# Antibody variants against head decoration protein

The target is head decoration protein: MIVKEQTHAGEFMVSEANGSRSREQITIAYSKDLPPGTVLGKVNETGKYRQLDPAATDGSETPGGVLYDWSDASAGDRKAVAIVRDAEVVRASLAFADGMSQDDKNAALDALAERGVVSR

The starting Fv, with heavy chain (HC) and light chain (LC) each numbered sequentially: VH: QVQLVQSGAEVKKPGSSVKVSCKASGGSINNWYISWVRQAPGQGLEYLGYIVVAWGAARYNQKFKGRVTITADKSTSTAYMELSSLRSEDTAVYYCARILSYPNPKNDKSYWGQGTMVTVSS VL: DVVMTQSPLSLPVTLGQPASISCRSSQSLLDSGGYTYLYWFQQRPGQSPRRLIYKASNRDSGVPDRFSGSGSGTDFTLKISRVEAEDVGVYYCMQDLKFPYTFGQGTKLEIK

This is the structural model for those sequences.
Amino acid sequence: MIVKEQTHAGEFMVSEANGSRSREQITIAYSKDLPPGTVLGKVNETGKYRQLDPAATDGSETPGGVLYDWSDASAGDRKAVAIVRDAEVVRASLAFADGMSQDDKNAALDALAERGVVSR
Amino acid sequence: QVQLVQSGAEVKKPGSSVKVSCKASGGSINNWYISWVRQAPGQGLEYLGYIVVAWGAARYNQKFKGRVTITADKSTSTAYMELSSLRSEDTAVYYCARILSYPNPKNDKSYWGQGTMVTVSS
Amino acid sequence: DVVMTQSPLSLPVTLGQPASISCRSSQSLLDSGGYTYLYWFQQRPGQSPRRLIYKASNRDSGVPDRFSGSGSGTDFTLKISRVEAEDVGVYYCMQDLKFPYTFGQGTKLEIK
Repeated sequence: MIVKEQTHAGEFMVSEANGSRSREQITIAYSKDLPPGTVLGKVNETGKYRQLDPAATDGSETPGGVLYDWSDASAGDRKAVAIVRDAEVVRASLAFADGMSQDDKNAALDALAERGVVSR
Repeated sequence: QVQLVQSGAEVKKPGSSVKVSCKASGGSINNWYISWVRQAPGQGLEYLGYIVVAWGAARYNQKFKGRVTITADKSTSTAYMELSSLRSEDTAVYYCARILSYPNPKNDKSYWGQGTMVTVSS
Repeated sequence: DVVMTQSPLSLPVTLGQPASISCRSSQSLLDSGGYTYLYWFQQRPGQSPRRLIYKASNRDSGVPDRFSGSGSGTDFTLKISRVEAEDVGVYYCMQDLKFPYTFGQGTKLEIK
């Protein structure tokens, strides 16, 4: 059987420092599956991550990293790897909410850059 | 304004493959998730999989056991679905669509292609 | 797989009267962030499907306000306050919380 290829982890990456410095294990909160390159926000109260939501007020409105590989937390919270510092990513490959304003996207990109995750 | 335009109807023999295209007119799919959905004659809707066009990241319904491949070409703003080892029960209209609202909590617009009839017969 | 069960499967309605379509999921469609993964689609005869409702209760742009969605958890309803001739077609619910995403069987709405 030839398994049909899923998209490989890290295809959105341009460069990174030492992988152990740029990557962290995180918990994705119970939600739908998320593809690599998803911009994540951290829920302050729980420390868990979800898709960045600029309309949130629980901390997940502010970027905390970029999802490294497929995550499927649809049966409950799931451990995942995120790029949280010292990396360069392809801007066009980042996943933001469709219809997110350019101002909100720019603010998120600036916030990621402050963490050392630079897009080009 | 934006339309999803699919390739034309196909008649295929069992065991062969079909590749259906889905091209944006009046815009680009490059920041979209594109779903593929089929509908056998007189039947309901069945979800095949989707692609995150920006990365070419695709996910497939396991019911098809690796017979489905979903790809995209960002330079032409075109998504593709290929179904291999065709069987008579694969006879259906195949649709591409932008229908998933997550991750955008305010995504109030959706798009469907016109559908592509694929007939599998001896 | 999450099973989506619609009722009724056939719905004859008199013009100008209300219509109501039920959809039940085999598991909750509500995630930890409060998002409800439930959609309603309409397919008129001979046409592609059209999304009417996302997030259980939000109408798509251009969908008339006579359509409304409600419900949470596992039980959902699509209502048409006053059926018009152009509402004839098949209505589907869909979930996209758990892959593979799944549709209900469809409800065929007809004018009697």

None of these antibodies has been made or assayed, so every structure and binding effect is a computed prediction.

## The HC CDR3 loop

Trial 1 makes the change HC N104→G in the starting design, and predicted binding stays about the same. The asparagine rests against target D98 and hydrogen bonds to its backbone, whereas glycine only grazes target D53. HC W55 also gains a backbone hydrogen bond to target P36, which may offset the loss. The starting design remains the reference, the design on which the next change is built and against which it is judged.

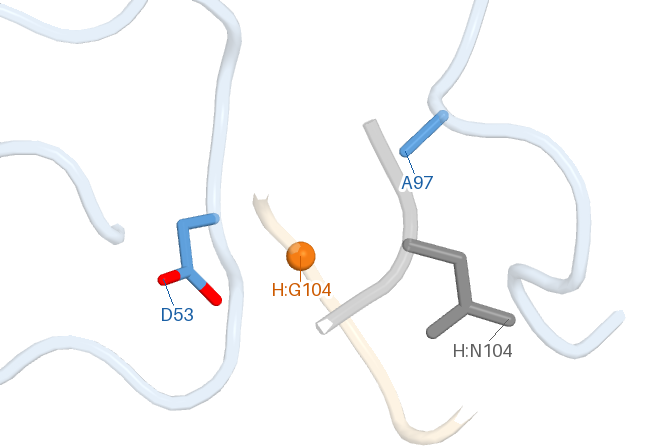
HC N104→G near target D53 and A97, with the old binder overlaid on the new pose, the old side chain in gray, the new residue in orange and target residues in blue. In every panel, a dashed line is a polar contact in that particular model; the text counts only contacts that most of the models share.

In trial 2, HC P105→V is predicted to boost binding. Proline makes only glancing contact with target D53, while valine settles against target G99. A branched nonpolar side chain plausibly suits the exposed backbone of a glycine, and removing the proline ring may let the loop adjust. Consistent with that, HC Y102 now reaches target A97, and HC N104 moves its hydrogen bond from target D98 to D53. This variant becomes the reference.

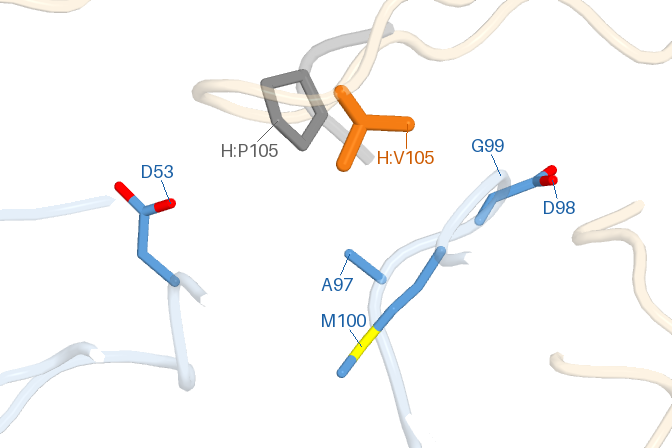
HC P105→V with target D53, A97, D98, G99 and M100.

Trial 3 repeats HC N104→G, now beside HC V105, and the change is predicted to boost binding. The asparagine's hydrogen bond to target D53 disappears, and glycine merely brushes target D53 and A55, so the contacts do not explain the gain. Glycine may permit a backbone shape that is useful only once the neighboring proline is gone, which would fit the neutral result of trial 1. HC G104 is carried forward.

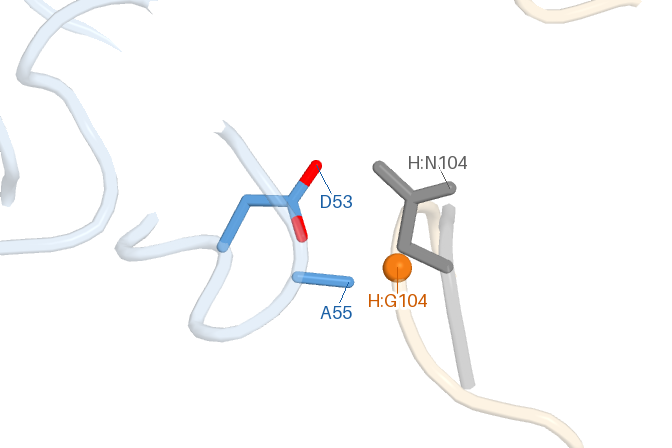
HC N104→G beside target D53 and A55.

## The LC loops with HC CDR1 and CDR2

Trial 4 pairs LC D31→L with LC G33→A, a combination predicted to diminish binding. Leucine keeps the contact with target S31 and adds target Y30, while alanine, like glycine, hardly reaches target R50. However, LC L30 and LC S32 lose their backbone-mediated hydrogen bonds to target Y30. The added nonpolar contact seems a poor trade for those bonds, though either change could be responsible. Neither is kept.

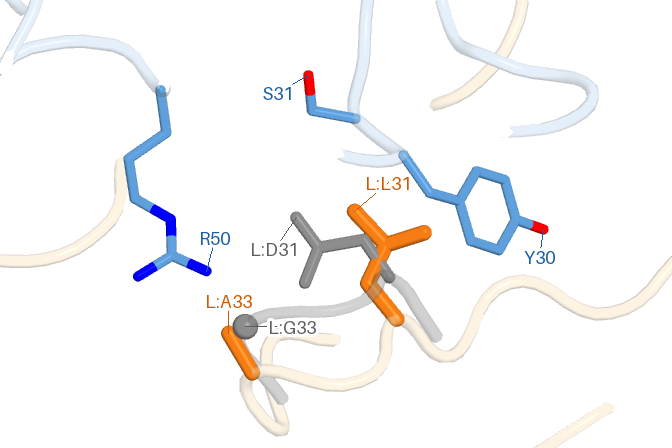
LC D31→L and LC G33→A with target Y30, S31 and R50.

HC W32→K and LC Y101→E, tested together in trial 5, are predicted to diminish binding sharply. HC position 32 stays at the fringe of target D98 with either residue. LC Y101 hydrogen bonds to target K32 and D33, but the glutamate holds no stable contact with the target. It is shorter than tyrosine and may be repelled by target D33, making it the likelier cause, although this trial does not isolate it. The reference stands.

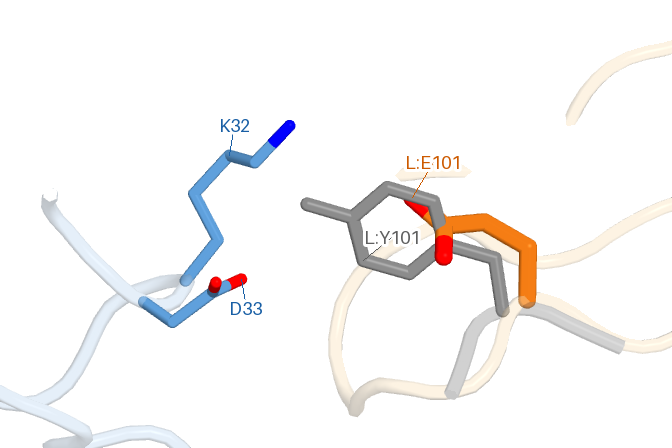
LC Y101→E near target K32 and D33.

Trial 6 combines HC A58→L and LC G33→Q, and is predicted to diminish binding greatly. Both sites go from marginal to definite contact: the leucine's backbone hydrogen bonds to target T7, and the glutamine meets target R50 and bonds to target D58. Elsewhere, HC R59 loses its salt bridge to target D72, and HC W55 its bond to the backbone of target P36. The larger side chains may shift the antibody away from more valuable interactions. Both changes are dropped.

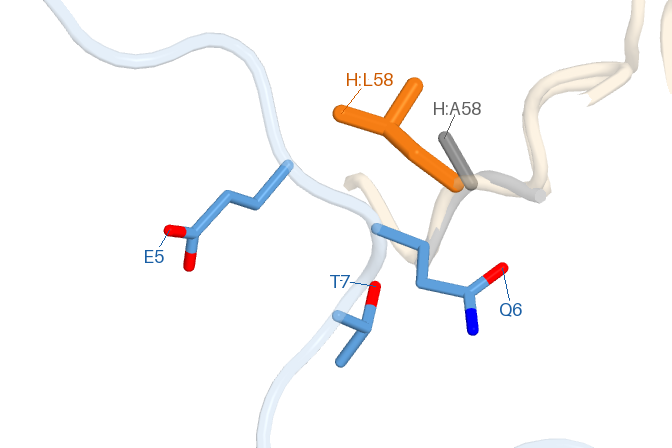
HC A58→L alongside target E5, Q6 and T7.

## Aromatic positions and their neighbors

With HC W55→Y and HC R59→K, trial 7 leaves predicted binding essentially level. Tryptophan hydrogen bonds to the backbone of target P36 and S93 and lies against target L94 and A95. Tyrosine still touches target P36 and S93 but bonds to the backbone of target E11 and F12. Lysine preserves arginine's salt bridge to target D33 and contact with target W70, though not the bridge to target D72. Gains and losses may cancel, and the reference is retained.

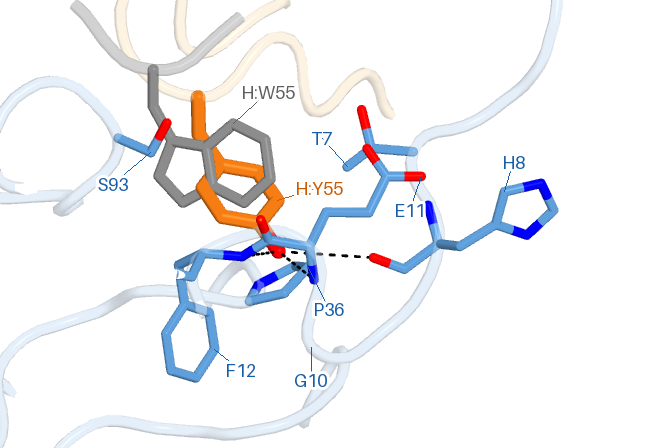
HC W55→Y among target T7, E11, F12, P36 and S93.

Trial 8 tests HC Y102→E alone, which is predicted to diminish binding. Tyrosine lies against target K32, A97 and D98. Glutamate keeps the latter contacts and forms a salt bridge with target K32, but it also puts a negative charge beside target D98. That repulsion, together with the lost aromatic surface, probably outweighs the new bridge. The tyrosine stays.

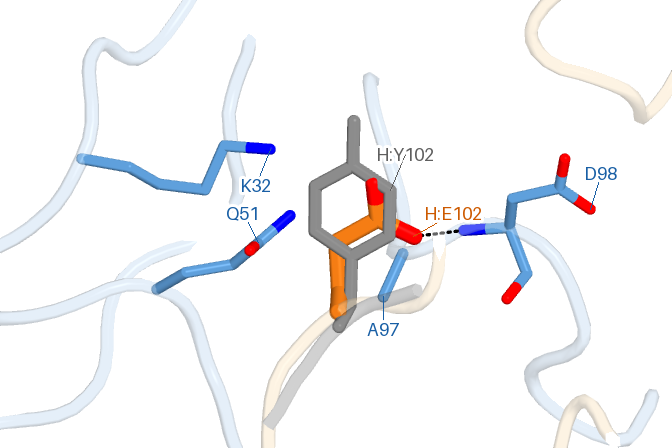
HC Y102→E with target K32, Q51, A97 and D98.

In trial 9, HC Y33→R and HC Y50→R are predicted to diminish binding severely. In the reference, HC Y33 hydrogen bonds to the backbone of target F96 and contacts target D98, while HC Y50 bonds to target D33. The variant cannot be placed reliably on the target, so its contacts are uncertain. Nearby acidic residues are apparently not enough to make arginines a substitute for this pair of rings. The reference is unchanged.

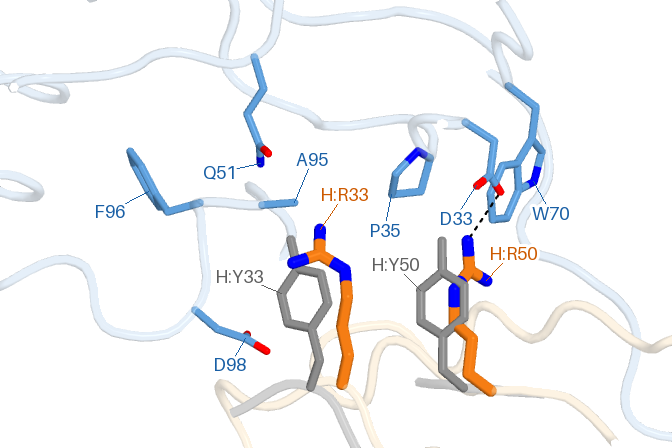
HC Y33→R and HC Y50→R with target D33, P35, W70, F96 and D98.

Trial 10 brings together HC W55→N and LC Y37→W, and the pair is predicted to boost binding strongly. Asparagine keeps the hydrogen bonds to the backbone of target P36 and S93 with much less bulk, and LC W37 lies against target K32 as the tyrosine did. HC A57 gains contact with target P36, and HC W32 and HC R98 with target D98, although HC Y102 and LC Y101 let go of target K32. A compact donor at HC position 55 may allow a closer fit, but the credit belongs to the pair. Both changes enter the reference.

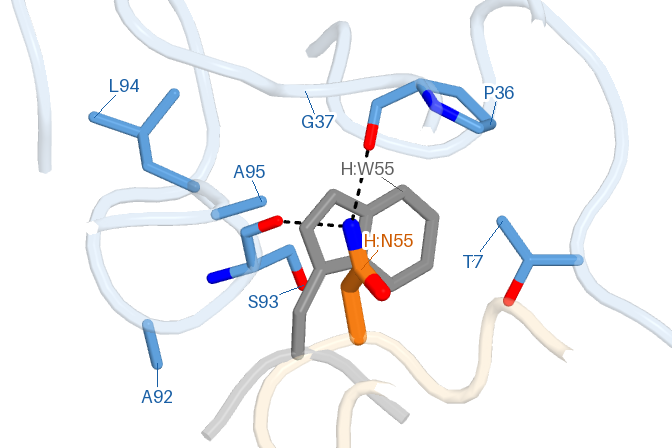
HC W55→N near target P36, G37, S93, L94 and A95.

## Around target K32, S93 and Y30

Trial 11 introduces HC S101→E and LC W37→E, with little effect on predicted binding. The serine's backbone hydrogen bond to target K32 and the tryptophan's contact with it give way to glutamates that only skim the lysine, forming no salt bridge. HC Y102 regains its contact there. This suggests that a ring at LC position 37 is not essential, although general charge attraction could be masking its loss. Neither glutamate is adopted.

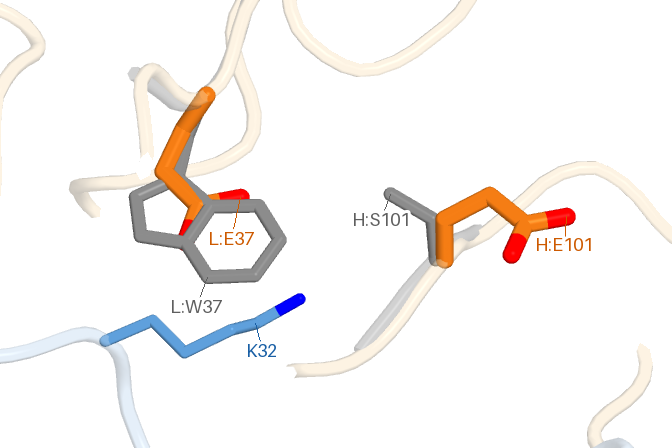
HC S101→E and LC W37→E around target K32.

The changes in trial 12, HC N55→Q and HC G104→H, are predicted to diminish binding markedly. Glutamine retains the bonds to the backbone of target P36 and S93 and extends to target L94 and A95. Histidine bonds to target D53, as the glycine backbone does in the reference, and touches target A55. Meanwhile HC W32, HC Y50 and HC V52 lose contact with target D98, W70 and P35, respectively. Extra bulk or lost glycine flexibility may disturb the wider fit, but the effects cannot be separated. The variant is set aside.

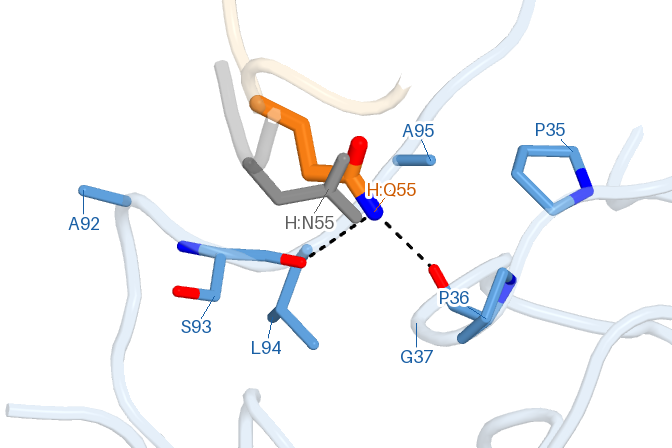
HC N55→Q with target P35, P36, S93, L94 and A95.

Predicted binding holds steady in trial 13, which makes the change LC S32→Y. Tyrosine keeps the backbone-to-backbone bond with target Y30, reaches target A29 and K48, and hydrogen bonds to target T46. The serine side chain's bond to target Y30 is lost, as is the one from LC L30, so the exchange appears even. The reference keeps serine.

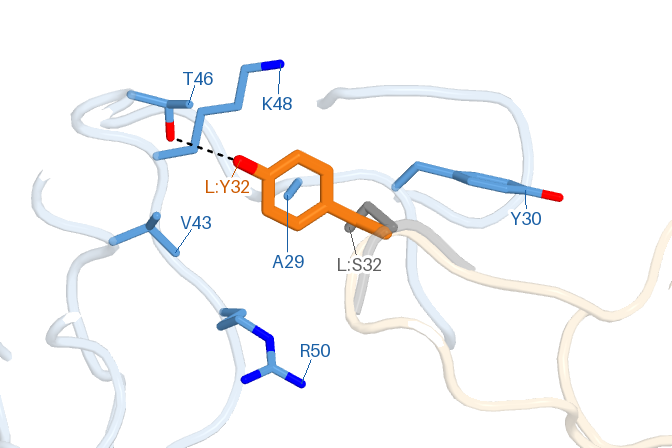
LC S32→Y among target A29, Y30, T46 and K48.

Trial 14, HC A54→S, is predicted to leave binding much as it is. Alanine sits loosely by target A92, S93 and L94, and serine adds a hydrogen bond to the backbone of target L94. That bond may only repay the cost of taking the hydroxyl out of water. The change is not carried forward.

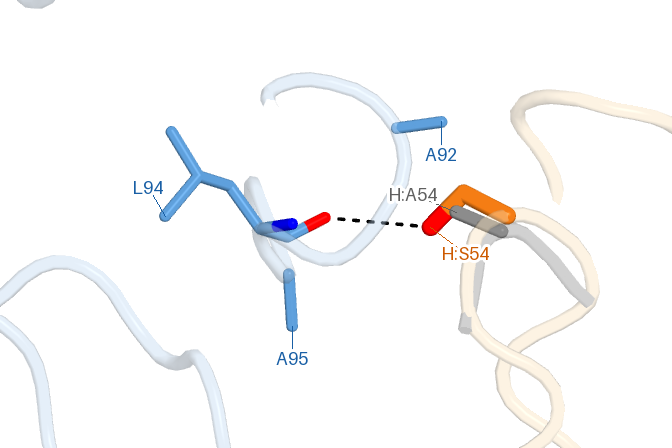
HC A54→S beside target A92, L94 and A95.

In trial 15, LC D31→H makes no appreciable difference to predicted binding. Histidine adds contact with target Y30 to the existing one with target S31, while LC L30 loses its backbone bond to target Y30. Unlike in trial 4, the bonds from LC S32 survive, which may explain the milder outcome. The aspartate remains.

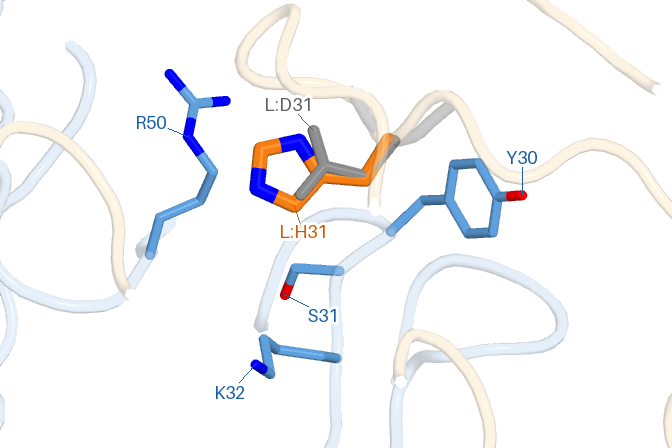
LC D31→H with target Y30, S31, K32 and R50.

## The whole interface

The best design overall comes from trial 10 and carries HC W55→N, HC N104→G, HC P105→V and LC Y37→W. Together these changes are predicted to boost binding greatly over the start, and the interface is modelled with confidence.

Its sequence: VH: QVQLVQSGAEVKKPGSSVKVSCKASGGSINNWYISWVRQAPGQGLEYLGYIVVANGAARYNQKFKGRVTITADKSTSTAYMELSSLRSEDTAVYYCARILSYPGVKNDKSYWGQGTMVTVSS VL: DVVMTQSPLSLPVTLGQPASISCRSSQSLLDSGGYTWLYWFQQRPGQSPRRLIYKASNRDSGVPDRFSGSGSGTDFTLKISRVEAEDVGVYYCMQDLKFPYTFGQGTKLEIK

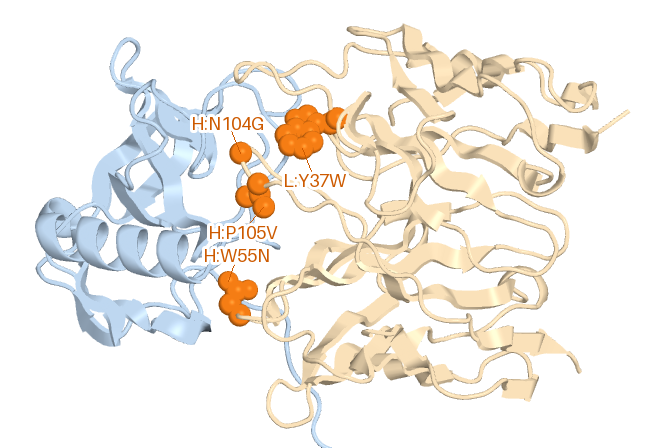
The final complex, with the target in pale blue, the binder in pale orange and the side chains that differ from the start as orange spheres.

The predictions favor a binder that meets this target's loops with backbone hydrogen bonds and close-fitting side chains. The clearest preferences, each isolated by a single change, lie in HC CDR3: valine over proline at 105 against target G99 and M100, glycine at 104 once that valine is present, and tyrosine over glutamate at 102 beside target A97 and D98. Paired changes support a compact hydrogen bond donor at HC 55, facing the backbone of target P36 and S93, together with tryptophan at LC 37 against target K32, though that LC position appears more tolerant.

The favored models also keep HC Y33 at target F96 and D98, HC Y50 and LC Y101 bonded to target D33, and LC S32 bonded to target Y30. Salt bridges link HC R59 to target D33 and D72, HC R98 to target D98, and LC D96 to target K32.

The predictions argue against replacing the tyrosines at HC 33, 50 and 102 or LC 101 with charged residues, although only HC 102 is tested alone. They also disfavor the paired enlargements tried at LC 31 and 33, at HC 58 and LC 33, and at HC 55 and 104, where new local contacts come with the loss of established ones elsewhere.